The target is a DUF1659 domain-containing protein from the Bacillaceae, possibly a single domain of a longer chain. Its binding site combined a largely hydrophobic helix face with neighboring strands and loops.

Target sequence: MAAESLTDSALKLTFETGVDANGEPIFKSKSLNNVKITATPDQLYVIANALHPLQTHNLTNVERRDTSVVTGP

The starting design was a helical minibinder of 93 residues: NDEDEESQDEFYKELARNVLRKFLGDEEEDEELLDLIREAIRLIFELAIGDPEDPEETARELLRVFAEIARISPDIADFLERFAERVFRLANQ

In silico complex, binder last:
């Protein structure tokens, strides 16, 4: 039976940074790499929102991107 | 995806500019201080939610960076130290 091992996590944060010429919202994404693979969703969410004193844009999405190694039995 | 994402370094630099602007205004262009603030922010997040190869060395480097910032602007150093304390507290909940 094959196995899977989580080996890396990254955090992708999406902010609404303005409005384009057509009146549509502009979104920009920022990445934080080398995130602890043991970080919980609560920890990630709270830390992403702790960025507020360092910037003025609304945080609209928080994503975790995981990489796993798949090995045979 | 690289097309829609800023590099981590550019993100930290943007945050550092925001901190500089907060304390010194739009006209300040102290690149040494900007780089120190950027490095402090990087080290804070590396310690809080990252996976540093040597956490003790990373923490020592953050303390050195705080000291360098404090030599130039004690107010910015205070702000970043309080920010770090808050982030570290949240990371350990």
């Amino acid at each position: 039976m094959a196995a899977e091992s989580l080996t890396d996590s990254a955090l992708k944060l999406t902010f609404e940074t303005g409005v384009d010429a057509n009146g549509e919202p502009i979104f920009k994404s920022k990445s934080l790499n080398n995130v602890k693979i043991t970080a919980t969703p609560d920890q990630l969410y709270v830390i992403a929102n702790a960025l507020h004193p360092l910037q003025t844009h609304n945080l609209t999405n928080v994503e975790r991107r995981d990489t796993s190694v798949v090995t045979g039995p | 995806n690289d097309e829609d994402e800023e590099s981590q370094d550019e993100f930290y630099k943007e945050l550092a500019r925001n901190v500089l602007r907060k304390f010194l205004g739009d006209e300040e262009e102290d690149e040494e201080l900007l780089d120190l603030i950027r490095e402090a922010i990087r080290l804070i997040f590396e310690l809080a939610i990252g996976d540093p190869e040597d956490p003790e060395e990373t923490a020592r480097e953050l303390l050195r960076v705080f000291a360098e910032i404090a030599r130039i602007s004690p107010d910015i150093a205070d702000f970043l130290e309080r920010f770090a304390e808050r982030v570290f507290r949240l990371a350990n909940q």

Every structure and binding effect described here was computed, and none was measured. Each mutant was compared with the parent sequence, the best design up to that point. Mutations always refer to the binder.

## Mutant 1

Swapped into the parent sequence, E6R, L15A and N18D severely impaired predicted binding. In the parent, L15 lay against target L54 and Q55, N18 hydrogen-bonded to the target's L54 backbone, and E6 had no lasting partner. The mutant could not be placed reliably, so its contacts offered no explanation.

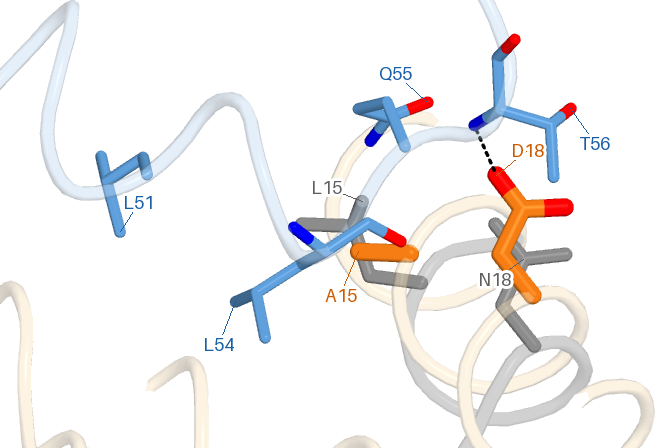
N18D and L15A near target L54, Q55 and T56, with old side chains gray, new ones orange and target residues blue. The close-ups each come from a single predicted structure, whose polar contacts are dashed; the text goes by what most predictions agree on, which may be fewer bonds.

## Mutant 2

F11L, E14D and N18D were together likely detrimental to binding. The smaller L11, in the first helix, still reached target F15 and K30 but lost L32 and L51. D14 preserved the salt bridge to target K30, while D18 gave up the backbone hydrogen bond. Either loss could have mattered.

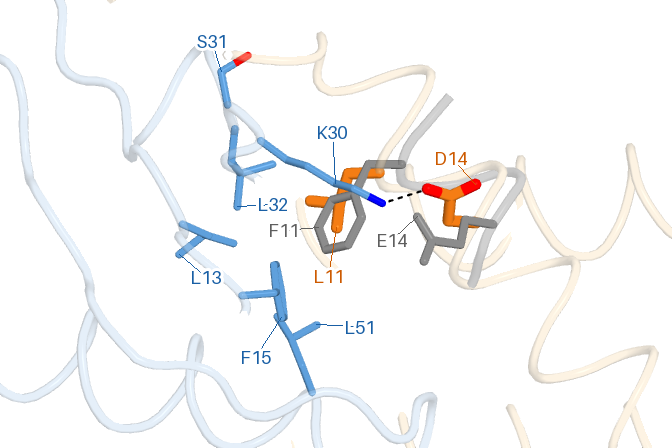
F11L and E14D near target F15, K30, L32 and L51.

## Mutant 3

E6S and L90A rendered the binder neither more nor less potent in the prediction. S6, in the N-terminal tail, gained hydrogen bonds to the target's S29 backbone and K30. In the last helix, A90 kept leucine's contact with target V46 and added I47. These gains did not earn it a place in the parent.

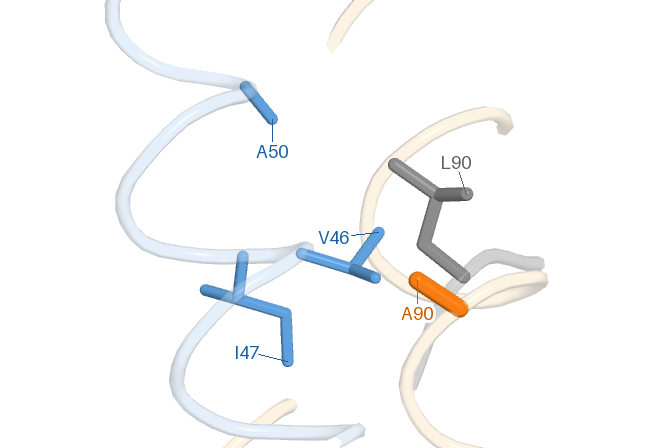
L90A near target V46, I47 and A50.

## Mutant 4

With D2N, E6D and F11Y, the predicted bond with the target was stronger. Y11 retained phenylalanine's hydrophobic contacts and added a hydrogen bond to target Q55. D6 formed a salt bridge to target K30 and paired its backbone with S29 and S31, while N2 stayed free. The tail's attachment along the target strand plausibly helped, and this mutant became the parent.

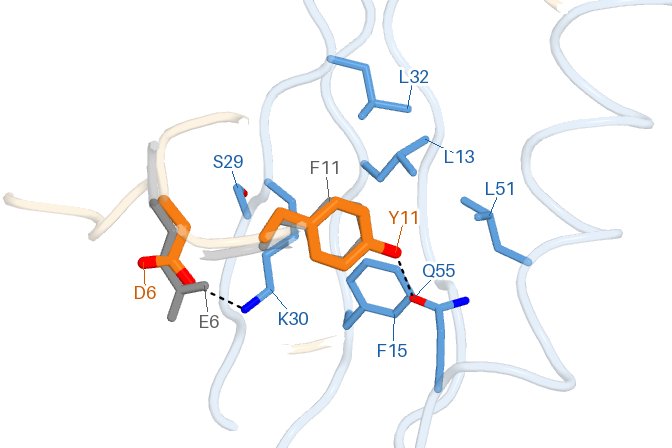
F11Y and E6D near target S29, K30, L32 and Q55.

## Mutant 5

E3L with E5R was predicted to reduce affinity. E3 had only grazed the target, but E5 had lain against target K12 and S29 and formed a salt bridge with R65. R5 lost all that, and D6 lost its backbone pairing. A positive charge probably suited this basic patch poorly.

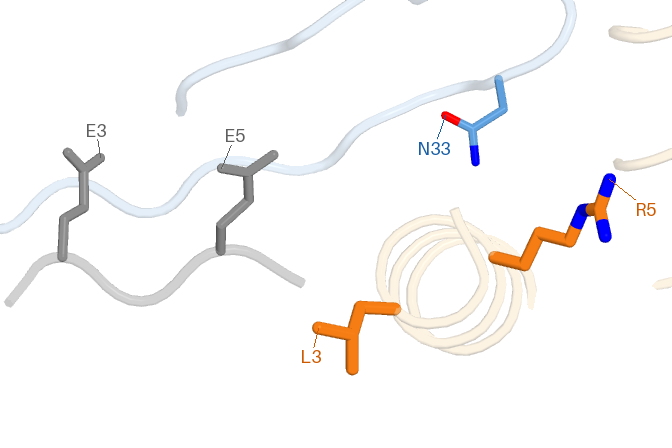
E5R and E3L with target N33, the old binder overlaid on the new pose.

## Mutant 6

Introducing F79M and V87W sharply impaired modelled binding. M79 still met target L54. Valine 87 had only skimmed the target helix, whereas tryptophan pressed against I47, A50 and L51. Contacts elsewhere disappeared, including binder I41 with target L54, so the large ring may have crowded the interface.

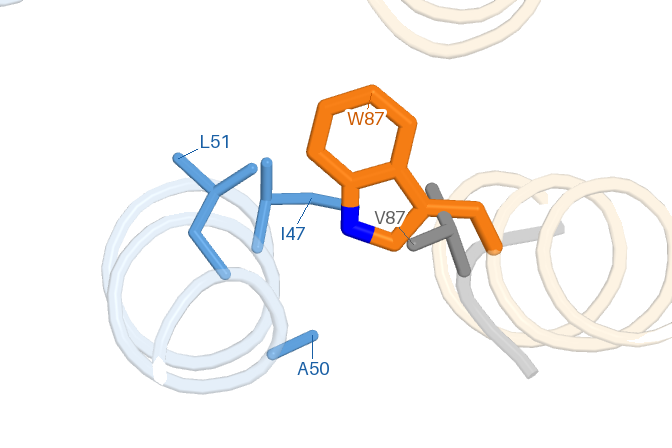
V87W near target I47, A50 and L51.

## Mutant 7

L15M and A91W were likely beneficial for binding. M15 took over leucine's contact with target L54. Near the binder's C-terminus, W91 kept the backbone hydrogen bond to target Q43 and spread across K36, A39 and I47. The tail also gained a salt bridge from E3 to target K12. Neither mutation was isolated, and both entered the parent.

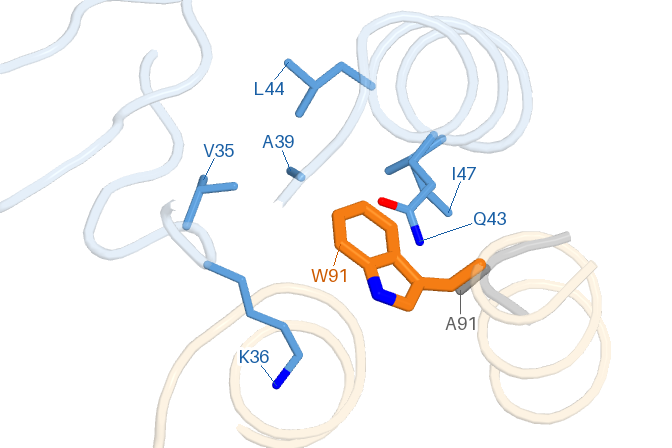
A91W near target K36, A39, Q43 and I47.

## Mutant 8

E3I and E14L rendered the binder less potent in the prediction. E3 had bonded to target K12 and S29, and E14 had formed a salt bridge with target K30. Their greasy replacements made only glancing contact, presumably because neither could complement a lysine's charge.

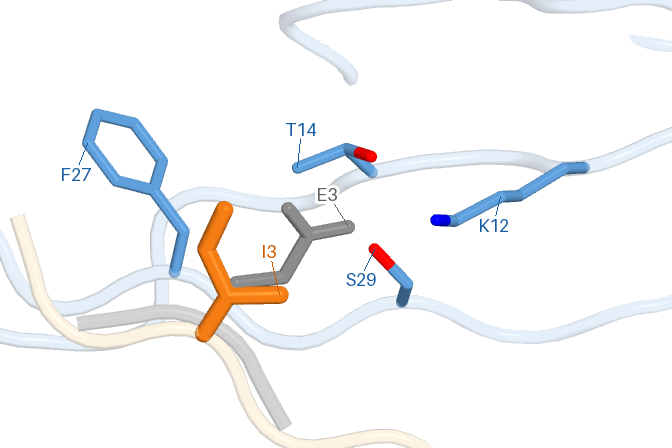
E3I near target K12, F27 and S29.

## Mutant 9

With D6E, E14P and D51Q, the computed bond was far weaker. Q51, in a binder loop, gained hydrogen bonds to target N34 and V35, but positions 6 and 14 lost their hold, including the salt bridges to target K30. Proline lacks the amide hydrogen a helix needs, so it may have distorted the first helix and dislodged the tail.

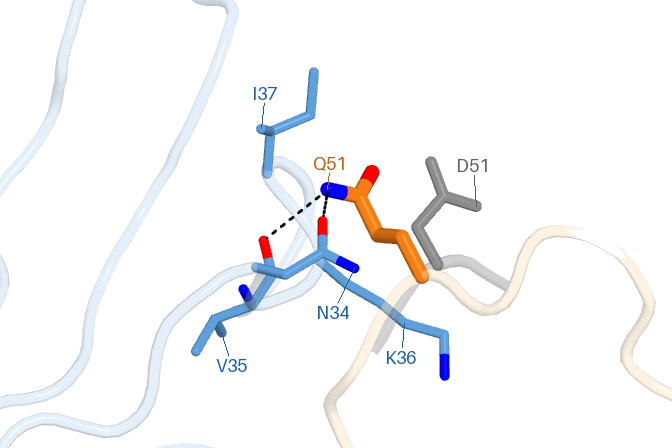
D51Q near target N34, V35 and K36.

## Mutant 10

D4G with D30R was predicted to enhance affinity. G4 kept aspartate's backbone pairing with target S29, and position 30 stayed off the interface. The tail rearranged: E3 left target K12 for I26, and both N1 and E3 paired with the target's F27 backbone. Glycine's flexibility may have allowed this fit. Both mutations were carried forward.

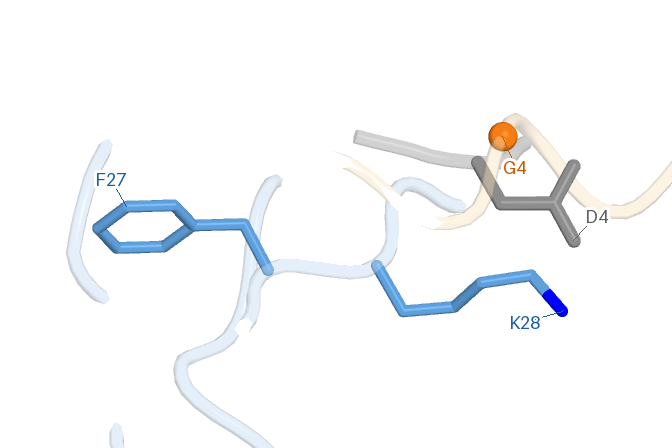
D4G near target F27 and K28.

## Mutant 11

Swapping in E29G and W91A left predicted binding about the same, and the parent was retained. Position 29 had no steady contact either way. A91 shed all of tryptophan's packing but kept the backbone bond to target Q43, suggesting that the ring mattered less than its footprint implied.

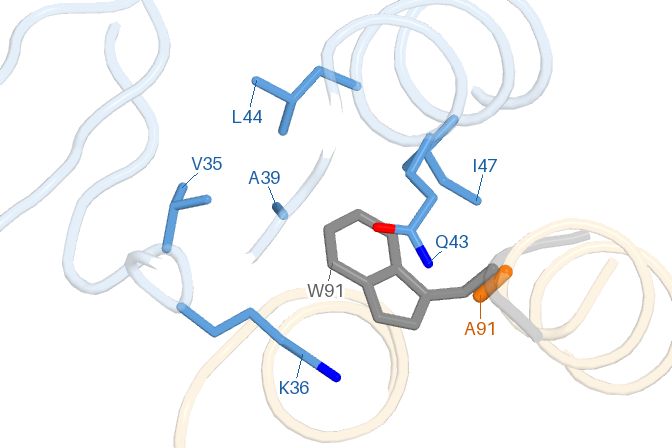
W91A near target K36, A39, Q43 and I47.

## Mutant 12

G4D and I49Y were likely very detrimental to binding. D4 lost the backbone pairing with target S29. Y49, in the second helix, kept isoleucine's contacts and added target L32 and V35, but neighboring G50 lost its hydrogen bond to target K36. Earlier parents had managed with D4, so tyrosine's bulk may have contributed to so large a drop.

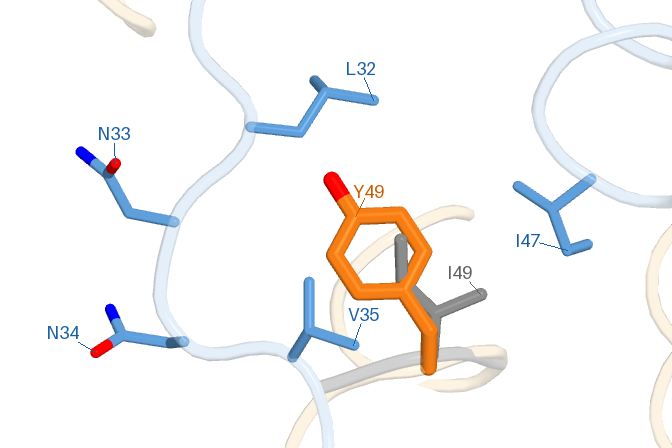
I49Y near target L32, V35 and I47.

## Mutant 13

F45L and A77G rendered the binder more potent in the prediction. In the second helix, F45 had touched target L51, whereas L45 reached both L51 and L32. Binder I41 also regained target L54. Position 77 made no steady contact, so a better leucine fit was the simpler, though unproven, explanation. This mutant became the parent.

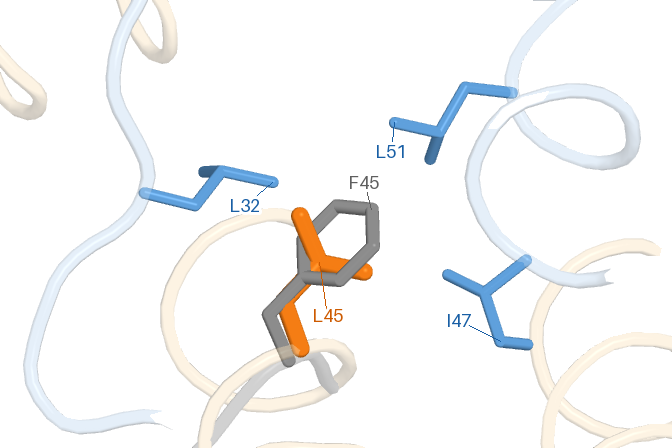
F45L near target L32, I47 and L51.

## Mutant 14

With G50A and W91Y, the modelled bond was about as strong as in the parent, which was kept. Y91 covered the same target residues as tryptophan. A50 lost glycine's hydrogen bond to target K36 and merely brushed that loop, apparently at little cost.

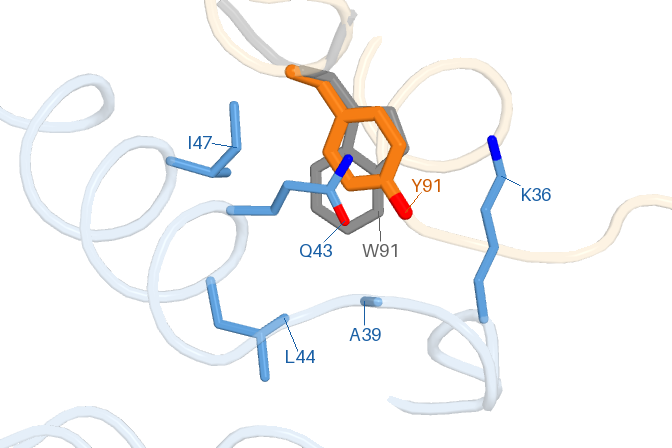
W91Y near target K36, A39, Q43 and I47.

## Mutant 15

R42S with W91A was predicted to be affinity-neutral and was not adopted. Position 42 lay off the interface, and A91 again retained only the backbone bond to target Q43, adding to the evidence that the ring was dispensable.

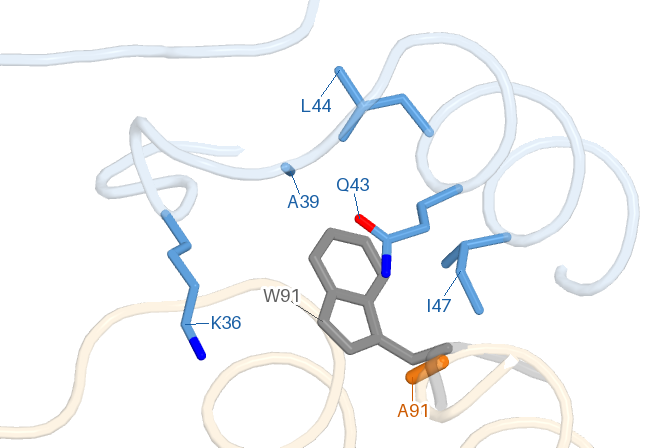
W91A near target K36, Q43 and I47.

## Mutant 16

Introducing Y11I and V87I impaired predicted binding. Y11 had nestled among target L13, F15, K30 and L32 and hydrogen-bonded to Q55, whereas I11 reached only K30. I87 gained contact with target I47 and A50, but the tail's tip came loose. As with F11L, an aliphatic side chain seemed unable to fill the pocket.

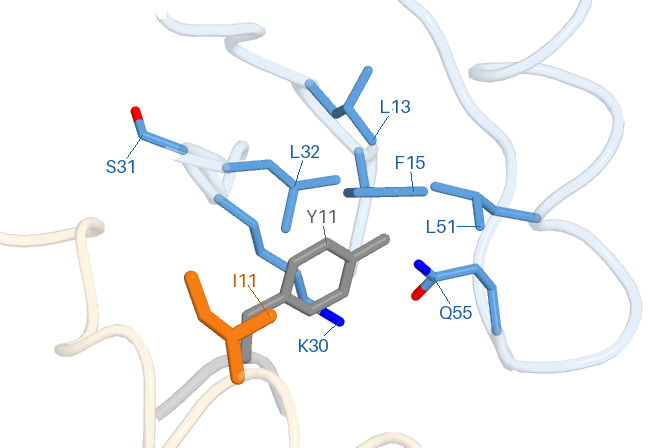
Y11I near target L13, F15, K30, L32 and Q55.

## Mutant 17

D6E and Y11F were likely neutral for binding, so the parent stood. E6 kept the salt bridges to target K28 and K30, though not the backbone pairing with S31. F11 filled the pocket without the hydrogen bond to target Q55, implying that the ring counted for more than the hydroxyl.

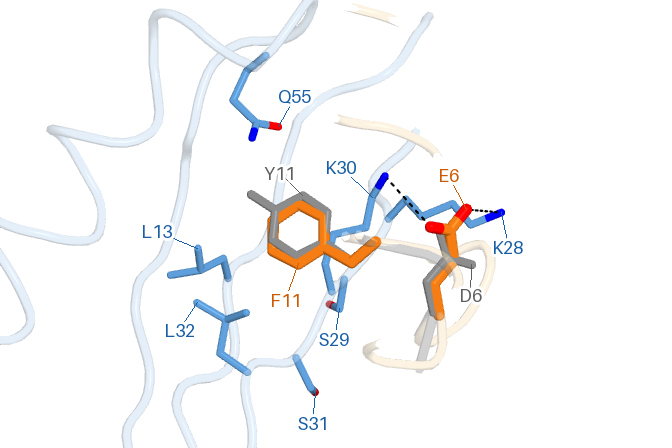
Y11F and D6E near target K28, K30, L32 and Q55.

## Mutant 18

E81Q and W91A left the binder's predicted potency essentially unchanged and were not kept. Position 81 made no lasting contact, and A91 now only grazed target Q43 and I47. With alanine repeatedly tolerated, the gain in mutant 7 may have owed more to L15M, although the contacts did not show why.

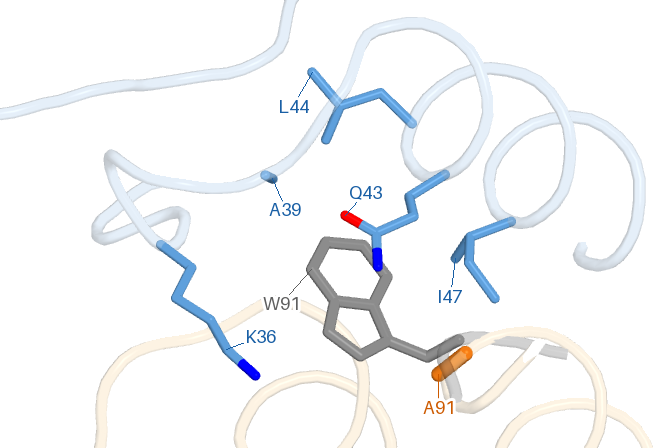
W91A near target A39, Q43 and I47.

## Mutant 19

With E3R and F83L, the computed bond was far weaker. R3 lost glutamate's contacts with target I26 and F27, and N1 detached too. In the last helix, L83 kept target L54 but lost L51. Charge repulsion near the target's lysines and thinner hydrophobic coverage could both have contributed.

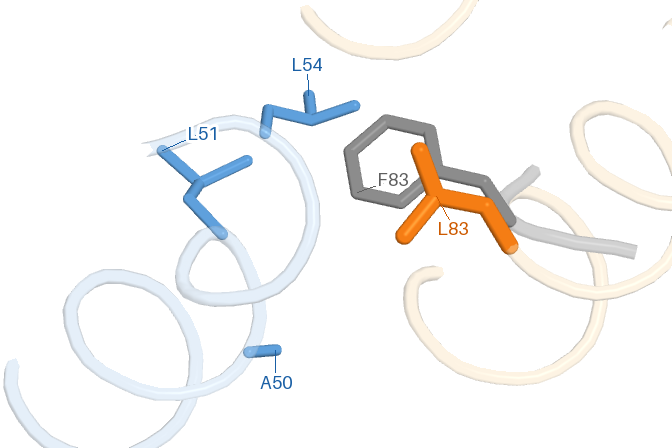
F83L near target A50, L51 and L54.

## The best design

Mutant 13 was the best overall, carrying D2N, D4G, E6D, F11Y, L15M, D30R, F45L, A77G and A91W. It was predicted to bind far better than the starting design, with a confidently modelled interface.

Final sequence: NNEGEDSQDEYYKEMARNVLRKFLGDEEEREELLDLIREAIRLILELAIGDPEDPEETARELLRVFAEIARISPDIGDFLERFAERVFRLWNQ

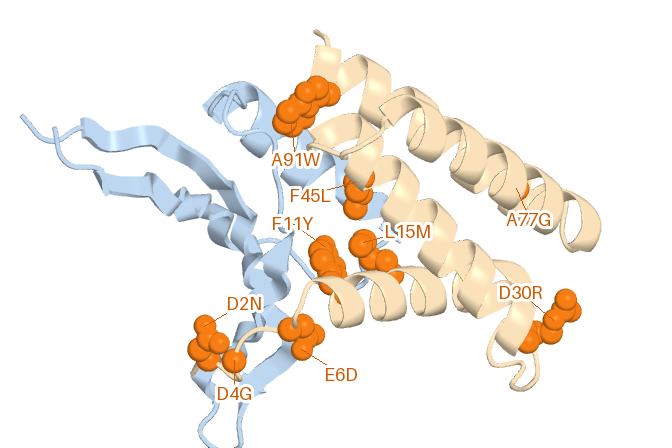
The final complex, with the target pale blue, the binder pale orange and side chains that differ from the start as orange spheres.

## What this target wants

Since mutations came in groups, these preferences are inferences. The predictions favored a flexible, acidic tail pairing its backbone with target F27, S29 and S31. That meant glutamate at binder positions 3 and 5, glycine at 4, and an acid at 6 facing target K28 and K30, which E14 also served from the first helix.

They also favored an aromatic ring at binder position 11, either tyrosine or phenylalanine, in the pocket lined by target L13, F15 and L32. Binder M15, I41, L45, F79 and F83 supplied the hydrophobic cover around target L51 and L54, while N18, I49 and D51 hydrogen-bonded to the target backbone. Position 91 accepted large and small side chains alike.

The changes to avoid, judging by the mutants predicted to bind worse, were arginine or greasy residues in place of the tail's acids, aliphatic residues at 11, loss of the acid at 14, shrinking 15 or 83, and extra bulk at 49 or 87.